Side-chain changes in a nanobody against an ArsR-type helix-turn-helix protein

The site poses a mixed chemical problem: tryptophan, leucine, isoleucine and cysteine side chains lie among acidic and other polar groups, so a binder has to cover nonpolar surface while leaving the polar atoms with hydrogen-bond partners. The target is an HTH arsR-type domain-containing protein from the Terrabacteria group, and the binder is a 119-residue nanobody. All structures and outcomes here come from computation, and none from experiment.

Target sequence, possibly one domain of the protein: MTTAVELPLRERGVCCAPRLRLPAEKVDELSSVLKALADPTRLQMAVILRDAKEPVCICDLTGSFDLSQPTVSHHMAKLREAGLIESQKHGIWTLYSLRRDLSPATRRVLGALG

Starting nanobody: EVQLVESGGGLVQAGGSLRLFCAASGFTFSSHYMAWLRQAPGKRREWVALINPRGNTNYAKSVKDRFTISRDNAKNTVSLQMNSLKPEDTAIYFCAKLELRGGKIKESWGQGTQVTVSS

Co-folded model of the target and the binder:
């Protein structure tokens, strides 16, 4: 930090140190979203849910990805914990959809996926 | 104009097998989720099995590994193979057409077929 030594009169204290640019809560939100999407399978599942006009059945995902129901449920739990999706259950019919109350920042991240 | 006609019910001894059929008409069968539900005397209707348009399935825990749902999109039929039947499986079994409309589930049912499992 220091080195200058003989210029002290106009020395900038913490001048030029970068300021934090995002509120902590937004950092937490976006970080969680990006971590949840940092898996090839979950990325594809998120894009499917983003583009779906109706909720998507767990059986659709098991079929499309050739994965077991526990594996699909695991991936959906990761997306849900990140605040990206919601589920509804009608007996054995489990349906997933993108949450309708996503922040503008989160929606922009999802839009960038292609 | 949706019609769902169940058949194949009857009386069977515990441990036995039965196969139910559902003939469907009045809609684009190959694009719809289909299901079997059942209603035992004095109980609420419960889900038994679900099949998506491509043939992927899901089952109630109580019937998993004993019942098999299948569909024939060329014949517009849904089947339920029921093995290792128990008296607790006694119920009216309904074939259902399922669709999502604006995020809400809409269900259409047949009249049902009675399955009675004797001890």
């Amino acid at each position: 930090m220091t080195t200058a030594v003989e210029l002290p009169l106009r020395e900038r204290g913490v001048c030029c140190a970068p300021r934090l640019r995002l509120p902590a809560e937004k950092v937490d939100e976006l970080s969680s979203v990006l971590k949840a999407l940092a898996d090839p399978t979950r990325l594809q599942m998120a894009v499917i849910l983003r583009d779906a006009k109706e909720p998507v059945c767990i059986c659709d995902l098991t079929g499309s990805f050739d994965l077991s129901q526990p594996t699909v449920s695991h991936h959906m739990a990761k997306l849900r914990e990140a605040g990206l999706i919601e589920s509804q259950k009608h007996g054995i019919w489990t349906l997933y959809s993108l949450r309708r109350d996503l922040s503008p920042a989160t929606r922009r991240v999802l839009g960038a996926l292609g | 104009e949706v019609q769902l006609v169940e058949s194949g019910g009857g009386l069977v001894q515990a441990g036995g097998s039965l196969r139910l059929f559902c003939a469907a008409s009045g809609f684009t069968f190959s694009s719809h989720y289909m299901a079997w539900l059942r209603q035992a005397p004095g109980k609420r209707r419960e889900w038994v099995a679900l099949i998506n348009p491509r043939g992927n399935t899901n089952y109630a825990k109580s019937v998993k590994d004993r019942f098999t749902i299948s569909r024939d999109n060329a014949k517009n039929t849904v089947s339920l193979q029921m093995n290792s039947l128990k008296p607790e499986d006694t119920a009216i079994y309904f074939c259902a057409k399922l669709e999502l409309r604006g995020g809400k589930i809409k269900e259409s049912w047949g009249q049902g077929t009675q399955v009675t499992v004797s001890s």

Numbering runs sequentially along each chain and follows no antibody scheme. In the starting model, binder Y33 in CDR1 and N52 and N56 in CDR2 face the target helix carrying C59 and D60. Framework W47, along with L50 and N58 in CDR2, meets the region around target I92 and W93. CDR3 lies across the target's strand residues H90, W93 and L95 and reaches loop residue E54. Each variant is built on the working design, the best so far, and its changes carry forward only if it improves on that design.

1. Y33→R + R101→G. Binder Y33 rests against target C57, C59, D60 and W93 and hydrogen-bonds to D60, while R101 in CDR3 only grazes target E54. The variant is annotated as affinity-lowering in the prediction. No reliable binding geometry emerges. Arginine could pair with an aspartate but probably cannot replace the ring's packing, although the added glycine may also contribute.

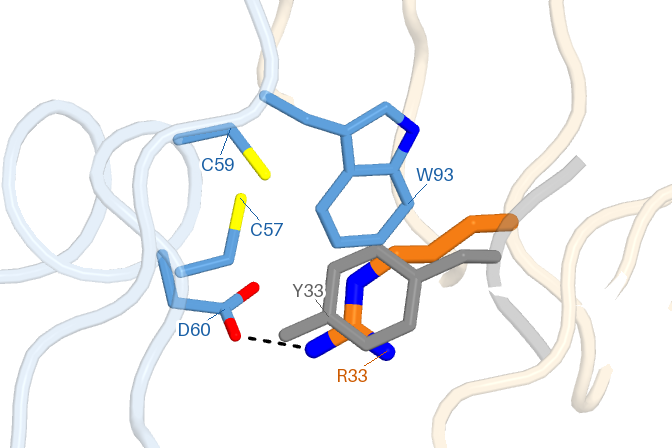
Y33→R beside target C57, C59, D60 and W93, with the old side chain in gray, the new one in orange and target residues in blue. Each close-up shows one of several predicted models, with close polar atoms joined by dashes; the text follows the consensus of the predictions, so the two can differ.

2. L50→I + L98→W + G103→Y + I105→L. Binder L50, L98 and I105 all touch target W93, and the G103 backbone hydrogen-bonds to target E54 and Q88. This variant is expected to bind far less tightly than the working design. Its placement is uncertain. Reshaping three neighbours of one tryptophan may spoil the fit around it, but no single change can be blamed.

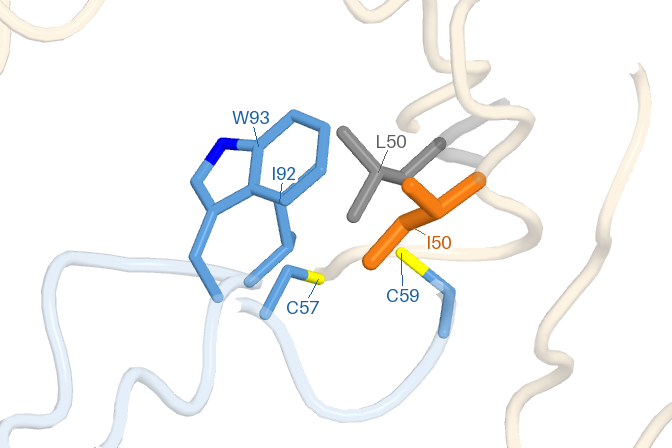
L50→I near target C57, C59, I92 and W93.

3. L50→Y + N58→L + G102→N + I105→Q. Binder L50 and I105 flank target W93, N58 hydrogen-bonds to target Q69 and the I92 backbone, and the G102 backbone bonds to target E54. On evaluation, this binder is predicted to bind far more weakly than the working design. The model settles on no dependable complex. Leucine cannot make asparagine's side-chain hydrogen bonds, and glutamine brings an amide to a largely nonpolar patch, so either could be costly.

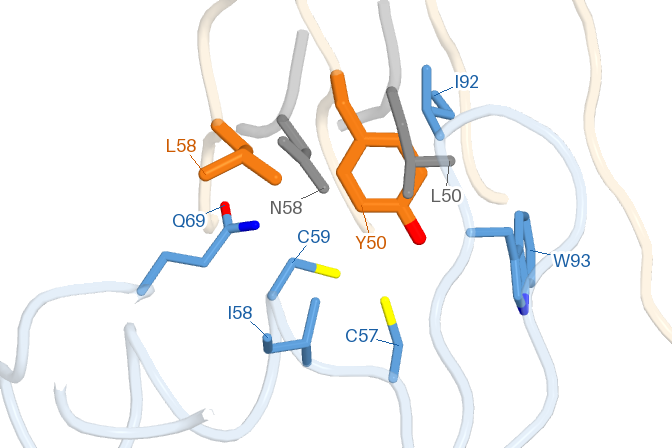
L50→Y and N58→L with target C59, Q69, I92 and W93.

4. I105→L. Binder I105 lies against H90, W93 and L95 on the target's strands. The substitution reduces predicted affinity, and the binding geometry becomes uncertain. Leucine has the same size and much the same hydrophobicity but branches one carbon farther out, which suggests that shape matters here.

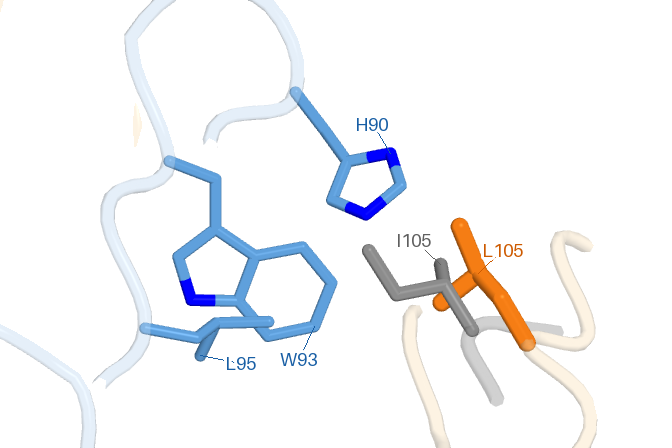
I105→L with target H90, W93 and L95, the variant laid onto the earlier design's pose.

5. L50→Y. Binder L50 contacts target I92 and W93. Should the binder carry this change, its affinity is expected to fall. New contacts cannot be assigned with confidence. A larger ring with a polar tip may fit poorly into the space that leucine fills.

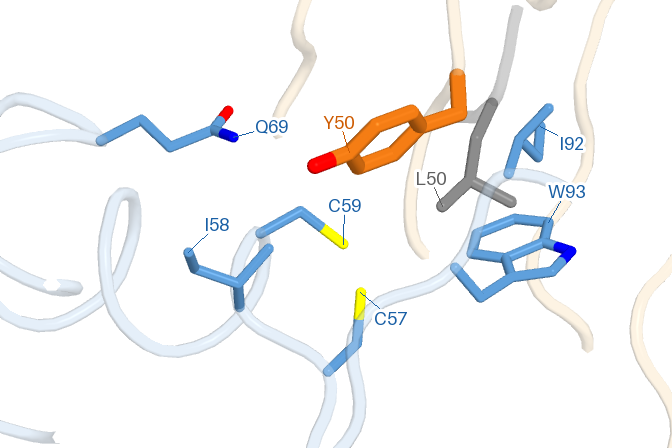
L50→Y among target C57, I58, C59, Q69, I92 and W93.

6. Y59→M. Binder Y59, in CDR2, makes only glancing contact with target I92. Should this change be made, recognition of the target is predicted to improve, and the variant becomes the working design. Methionine touches I92 just as lightly, while binder E107 gains a hydrogen bond to target H90. The benefit may be indirect, since the local contacts do not explain it.

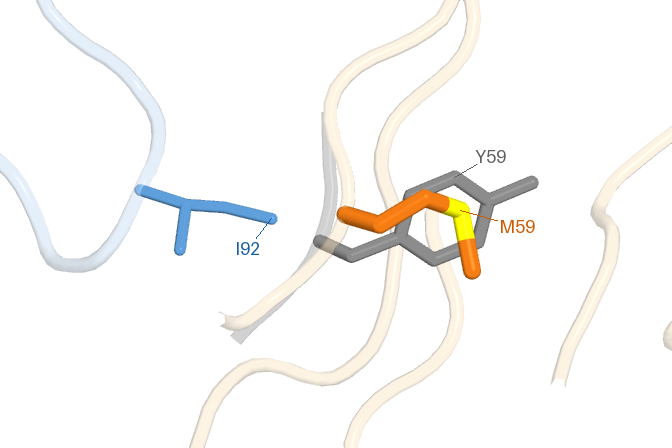
Y59→M next to target I92.

7. L98→I + R101→Y + G103→H + I105→R. In CDR3, L98 touches target W93, R101 brushes target E54, the G103 backbone bonds to E54, and I105 covers target H90, W93 and L95. The computed annotation is strongly affinity-lowering. I98 and Y101 keep the earlier contacts, but H103 gives up the E54 bond and leans on target R100. Binder R105 hydrogen-bonds to H90 and leaves L95, while binder W47 trades packing on target H90 and G91 for a bond to the H90 backbone. The new polar contacts apparently fail to repay these losses.

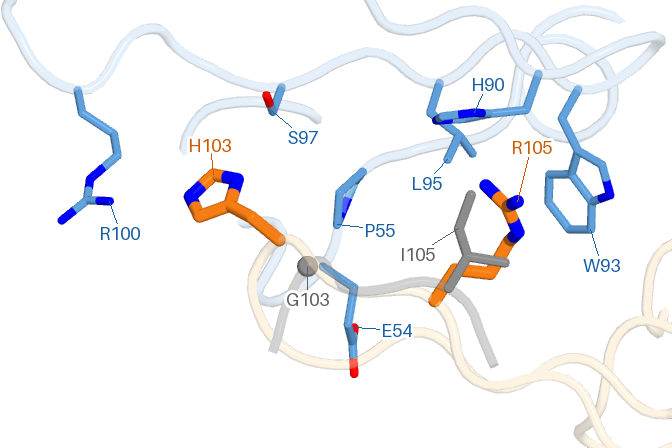
I105→R and G103→H with target E54, H90, W93, L95 and R100.

8. Y33→F + N52→F + R101→L + I105→P. Binder Y33 and N52 both hydrogen-bond to target D60, R101 skims target E54, and I105 sits on the target's strands. By prediction, the variant should bind far less tightly than the working design. No trustworthy arrangement is found. The phenylalanines remove both side-chain donors to D60 and proline restricts the CDR3 backbone, plausible costs that cannot be separated here.

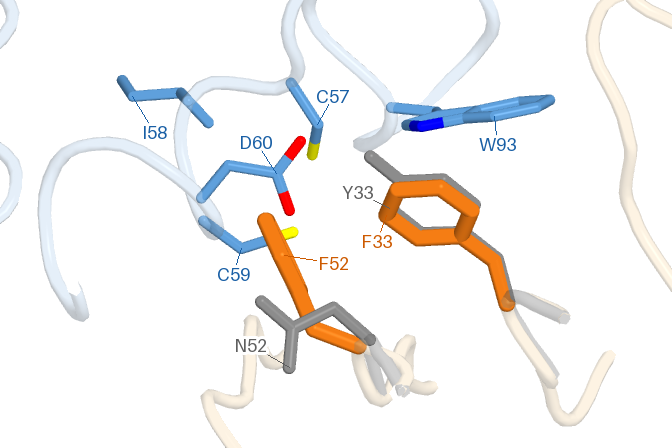
Y33→F and N52→F near target C57, C59, D60 and W93, the variant laid onto the earlier design's pose.

9. E99→T + L100→I + R101→L + I105→M. In CDR3, E99 and R101 hardly reach the target, L100 contacts target E54, P55, W93 and L95, and I105 contacts target H90, W93 and L95. This binder is computed to bind about as strongly as the working design, which stays in place. M105 extends to target Q88 and K89, but I100 leaves E54, binder G102 loses its bond to E54, and binder Y33 leaves W93. Gains and losses may cancel.

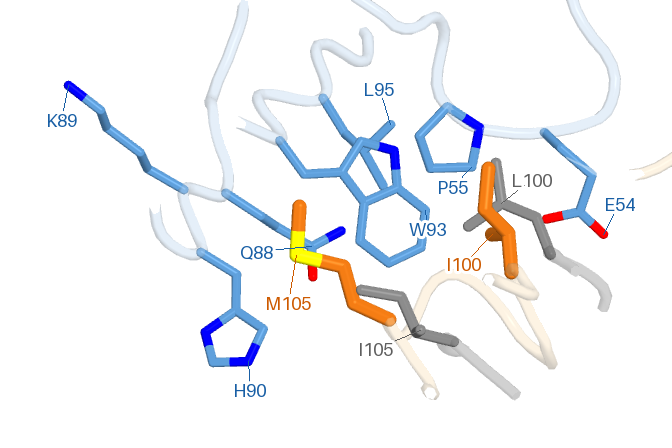
I105→M and L100→I with target E54, P55, Q88, K89, H90, W93 and L95.

10. E99→M + I105→F. Binder E99 grazes target W93, and I105 rests on target H90, W93 and L95. The pair of substitutions reduces modelled affinity. M99 stays peripheral and F105 adds contact with target Q88 and K89. However, binder L100 comes away from target E54 and W93, and binder G102 loses its E54 bond. The rigid ring may gain its reach by displacing the rest of the loop.

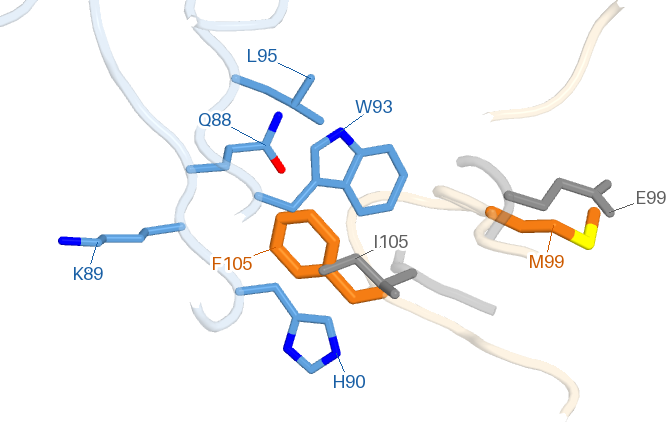
I105→F and E99→M with target Q88, K89, H90, W93 and L95, the old binder laid onto the new pose.

11. Y33→W + R54→Y. Binder Y33 sits among target C57, C59 and W93 and bonds to D60, while binder R54 in CDR2 just reaches target S64. Should the binder carry both changes, its predicted affinity will fall sharply. The complex has no well-defined geometry. Tryptophan is bulkier than tyrosine and lacks its hydroxyl, which makes it the likelier cause, though it is not tested alone.

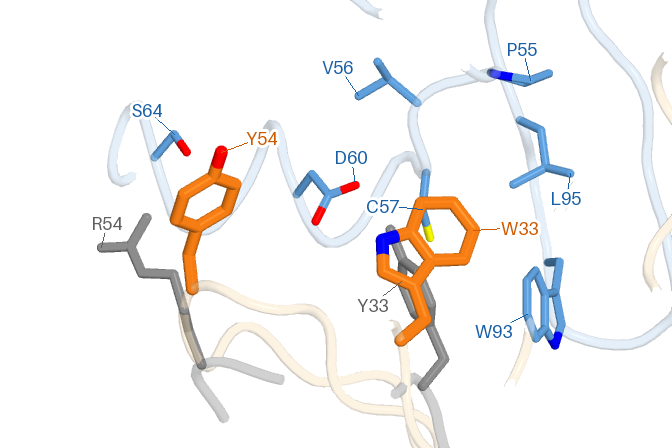
Y33→W and R54→Y with target C57, D60, S64 and W93.

12. L98→I + L100→I. Both binder leucines touch target W93, and L100 also meets target E54, P55 and L95. Should these changes be made, recognition is expected to improve, and both join M59 in the working design. I98 stays on W93, while I100 keeps only P55 and L95. Binder L50 replaces Y33 against target C59, and binder W47 leaves target H90 and G91. The contacts offer no clear explanation, though β-branched side chains might steady the loop.

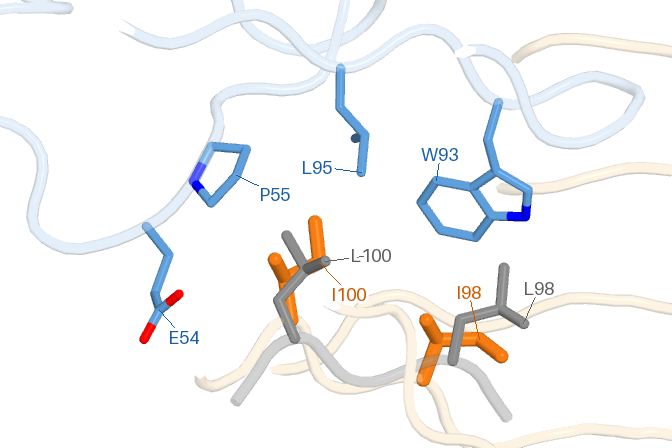
L100→I and L98→I with target E54, P55, W93 and L95.

13. E99→T + R101→L. Binder E99 now has no persistent target contact, and R101 only brushes target E54. The variant is annotated as roughly affinity-preserving in the prediction and is not kept. The replacements are equally peripheral, so neither original charge seems important to the interface.

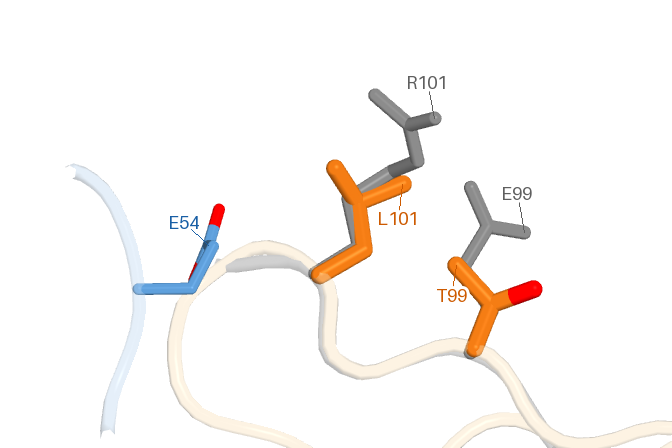
R101→L and E99→T near target E54.

14. Y33→D. In the working design, Y33 contacts target C57, D60 and W93 and hydrogen-bonds to D60. The variant is expected to bind far less tightly than the working design, and it cannot be placed reliably. Aspartate removes the ring and would bring a negative charge close to D60, probably adding repulsion to lost packing.

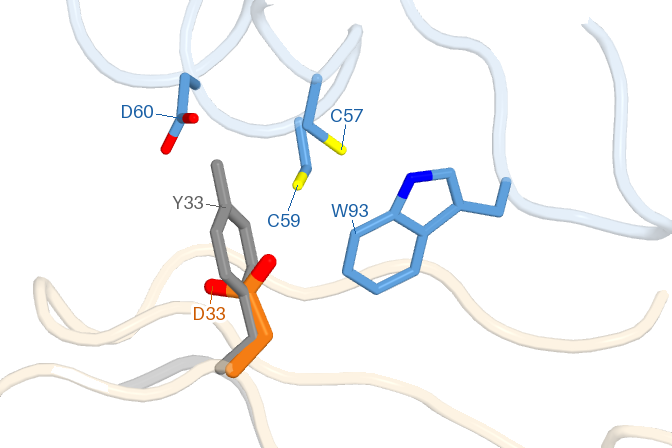
Y33→D with target C57, C59, D60 and W93.

15. G102→D. Binder G102 hydrogen-bonds through its backbone to target E54. As modelled, this binder binds about as strongly as the working design, so the change is not adopted. D102 keeps the bond despite placing its carboxylate near that of E54. A main-chain bond needs no particular side chain, which may explain the tolerance.

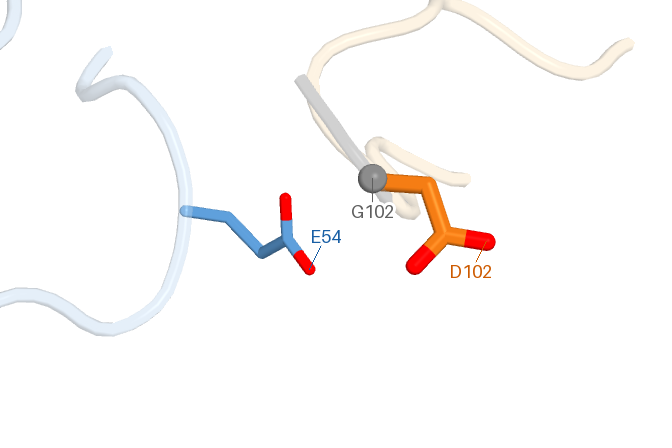
G102→D beside target E54.

16. Y33→Q. Binder Y33 lies against target C57 and W93 and bonds to target D60. The substitution greatly reduces predicted affinity and leaves no convincing bound structure. Glutamine is neutral and can donate hydrogen bonds, so its failure suggests that the shape and packing of tyrosine matter beyond its polarity.

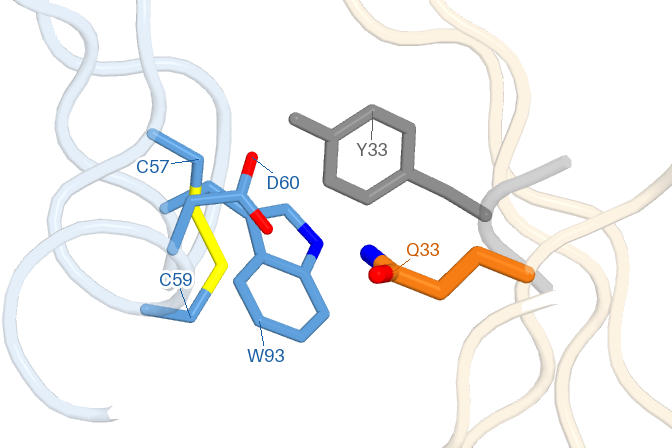
Y33→Q with target C57, C59, D60 and W93.

17. I100→F. Binder I100 sits against target P55 and L95. Should the binder carry this change, its computed affinity will fall. F100 keeps both contacts and adds target E54, but binder G102 and G103 lose their backbone bonds to that glutamate. The larger ring probably disturbs the way the loop tip holds E54.

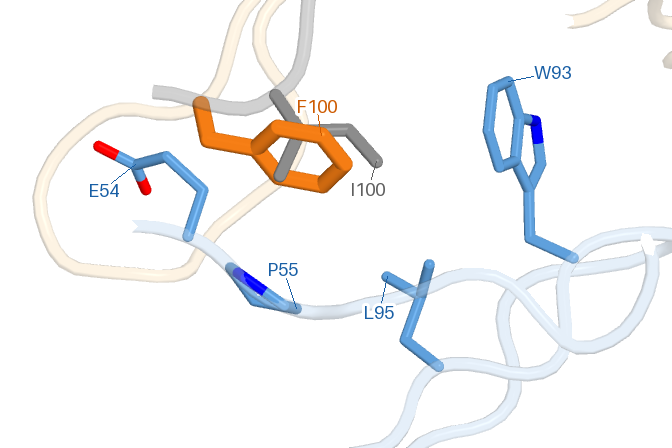
I100→F with target E54, P55, W93 and L95.

18. Y33→N + N56→Q + N58→K + I100→K. Binder Y33 bonds to target D60, N56 touches target C59 and G63, N58 bonds to the backbone of target I92, and I100 covers target P55 and L95. Should all four changes be made, recognition is predicted to deteriorate severely. The binding mode is unresolved. Losing the tyrosine may be enough, judging by variants 14 and 16, and lysine seems ill suited to the nonpolar P55 and L95.

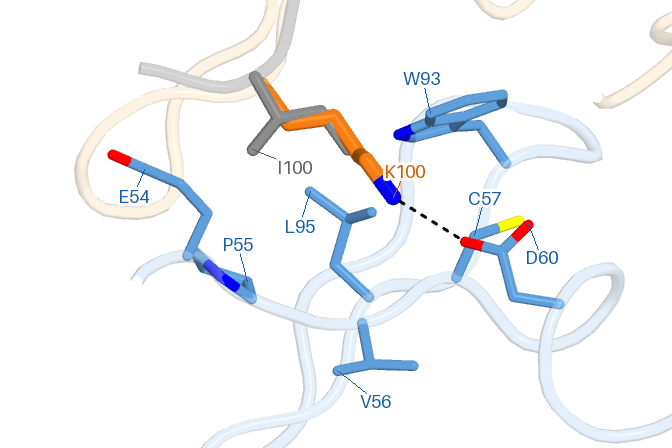
I100→K with target E54, P55, D60, W93 and L95.

19. M59→Y + I98→V + G102→D + I105→M. Binder M59 grazes target I92, I98 touches target W93, the G102 backbone bonds to target E54, and I105 covers target H90, W93 and L95. The variant is annotated as affinity-enhancing in the prediction and becomes the working design. Each new residue keeps its predecessor's contacts, with D102 again near the like charge of E54. Binder Y33 regains target C59 as binder N56 loses it. G102→D alone is about neutral, so a subtly better fit of V98 and M105 around W93 is a plausible source of the gain, but neither is isolated. The return to Y59 shows that methionine is not required there in this combination.

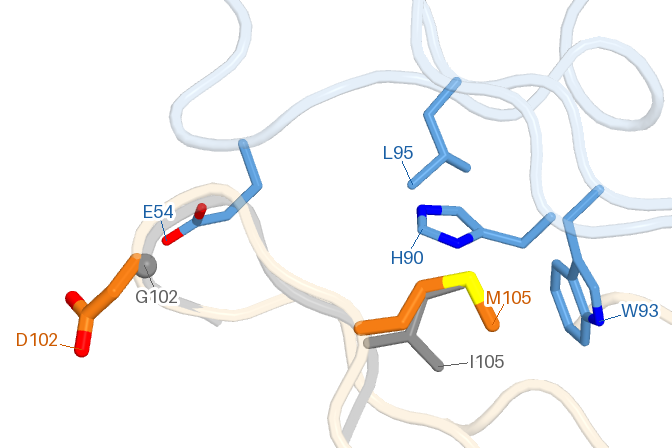
I105→M and G102→D with target E54, H90, W93 and L95.

Variant 19 is the best design overall and differs from the start by L98→V + L100→I + G102→D + I105→M. Its interface is modelled with confidence, and its predicted binding is far better than that of the starting nanobody.

Final sequence: EVQLVESGGGLVQAGGSLRLFCAASGFTFSSHYMAWLRQAPGKRREWVALINPRGNTNYAKSVKDRFTISRDNAKNTVSLQMNSLKPEDTAIYFCAKVEIRDGKMKESWGQGTQVTVSS

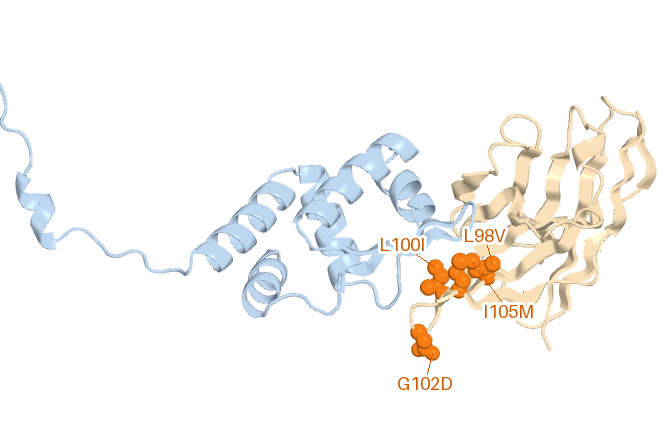
The whole final complex, with the target in pale blue, the binder in pale orange and the side chains that differ from the start as orange spheres.

For this target, the predictions favor a close nonpolar fit around W93, bordered by hydrogen bonds. Binder Y33, W47, L50, V98 and M105 surround the tryptophan, and I100 covers target P55 and L95. Position 33 favors tyrosine, which offers both a ring and a bond to target D60, and every variant that replaces it fares worse. At the border, the best model keeps binder N52 bonded to target D60, N58 to target Q69 and the I92 backbone, and the main chain of binder positions 102 and 103 to target E54, although the asparagines are never changed alone.

In CDR3, the predictions favor nonaromatic, hydrophobic side chains of moderate size: valine or isoleucine at 98, isoleucine at 100, and methionine or isoleucine at 105, with much of that evidence coming from combined changes. Binder positions 99, 101 and 102 tolerate some variation. The changes to avoid are tyrosine at 50, phenylalanine at 100 and leucine at 105, and probably also phenylalanine at 105 and polar or charged side chains at 100 and 105. Extra bulk is not favored when it costs the loop its backbone bonds to target E54.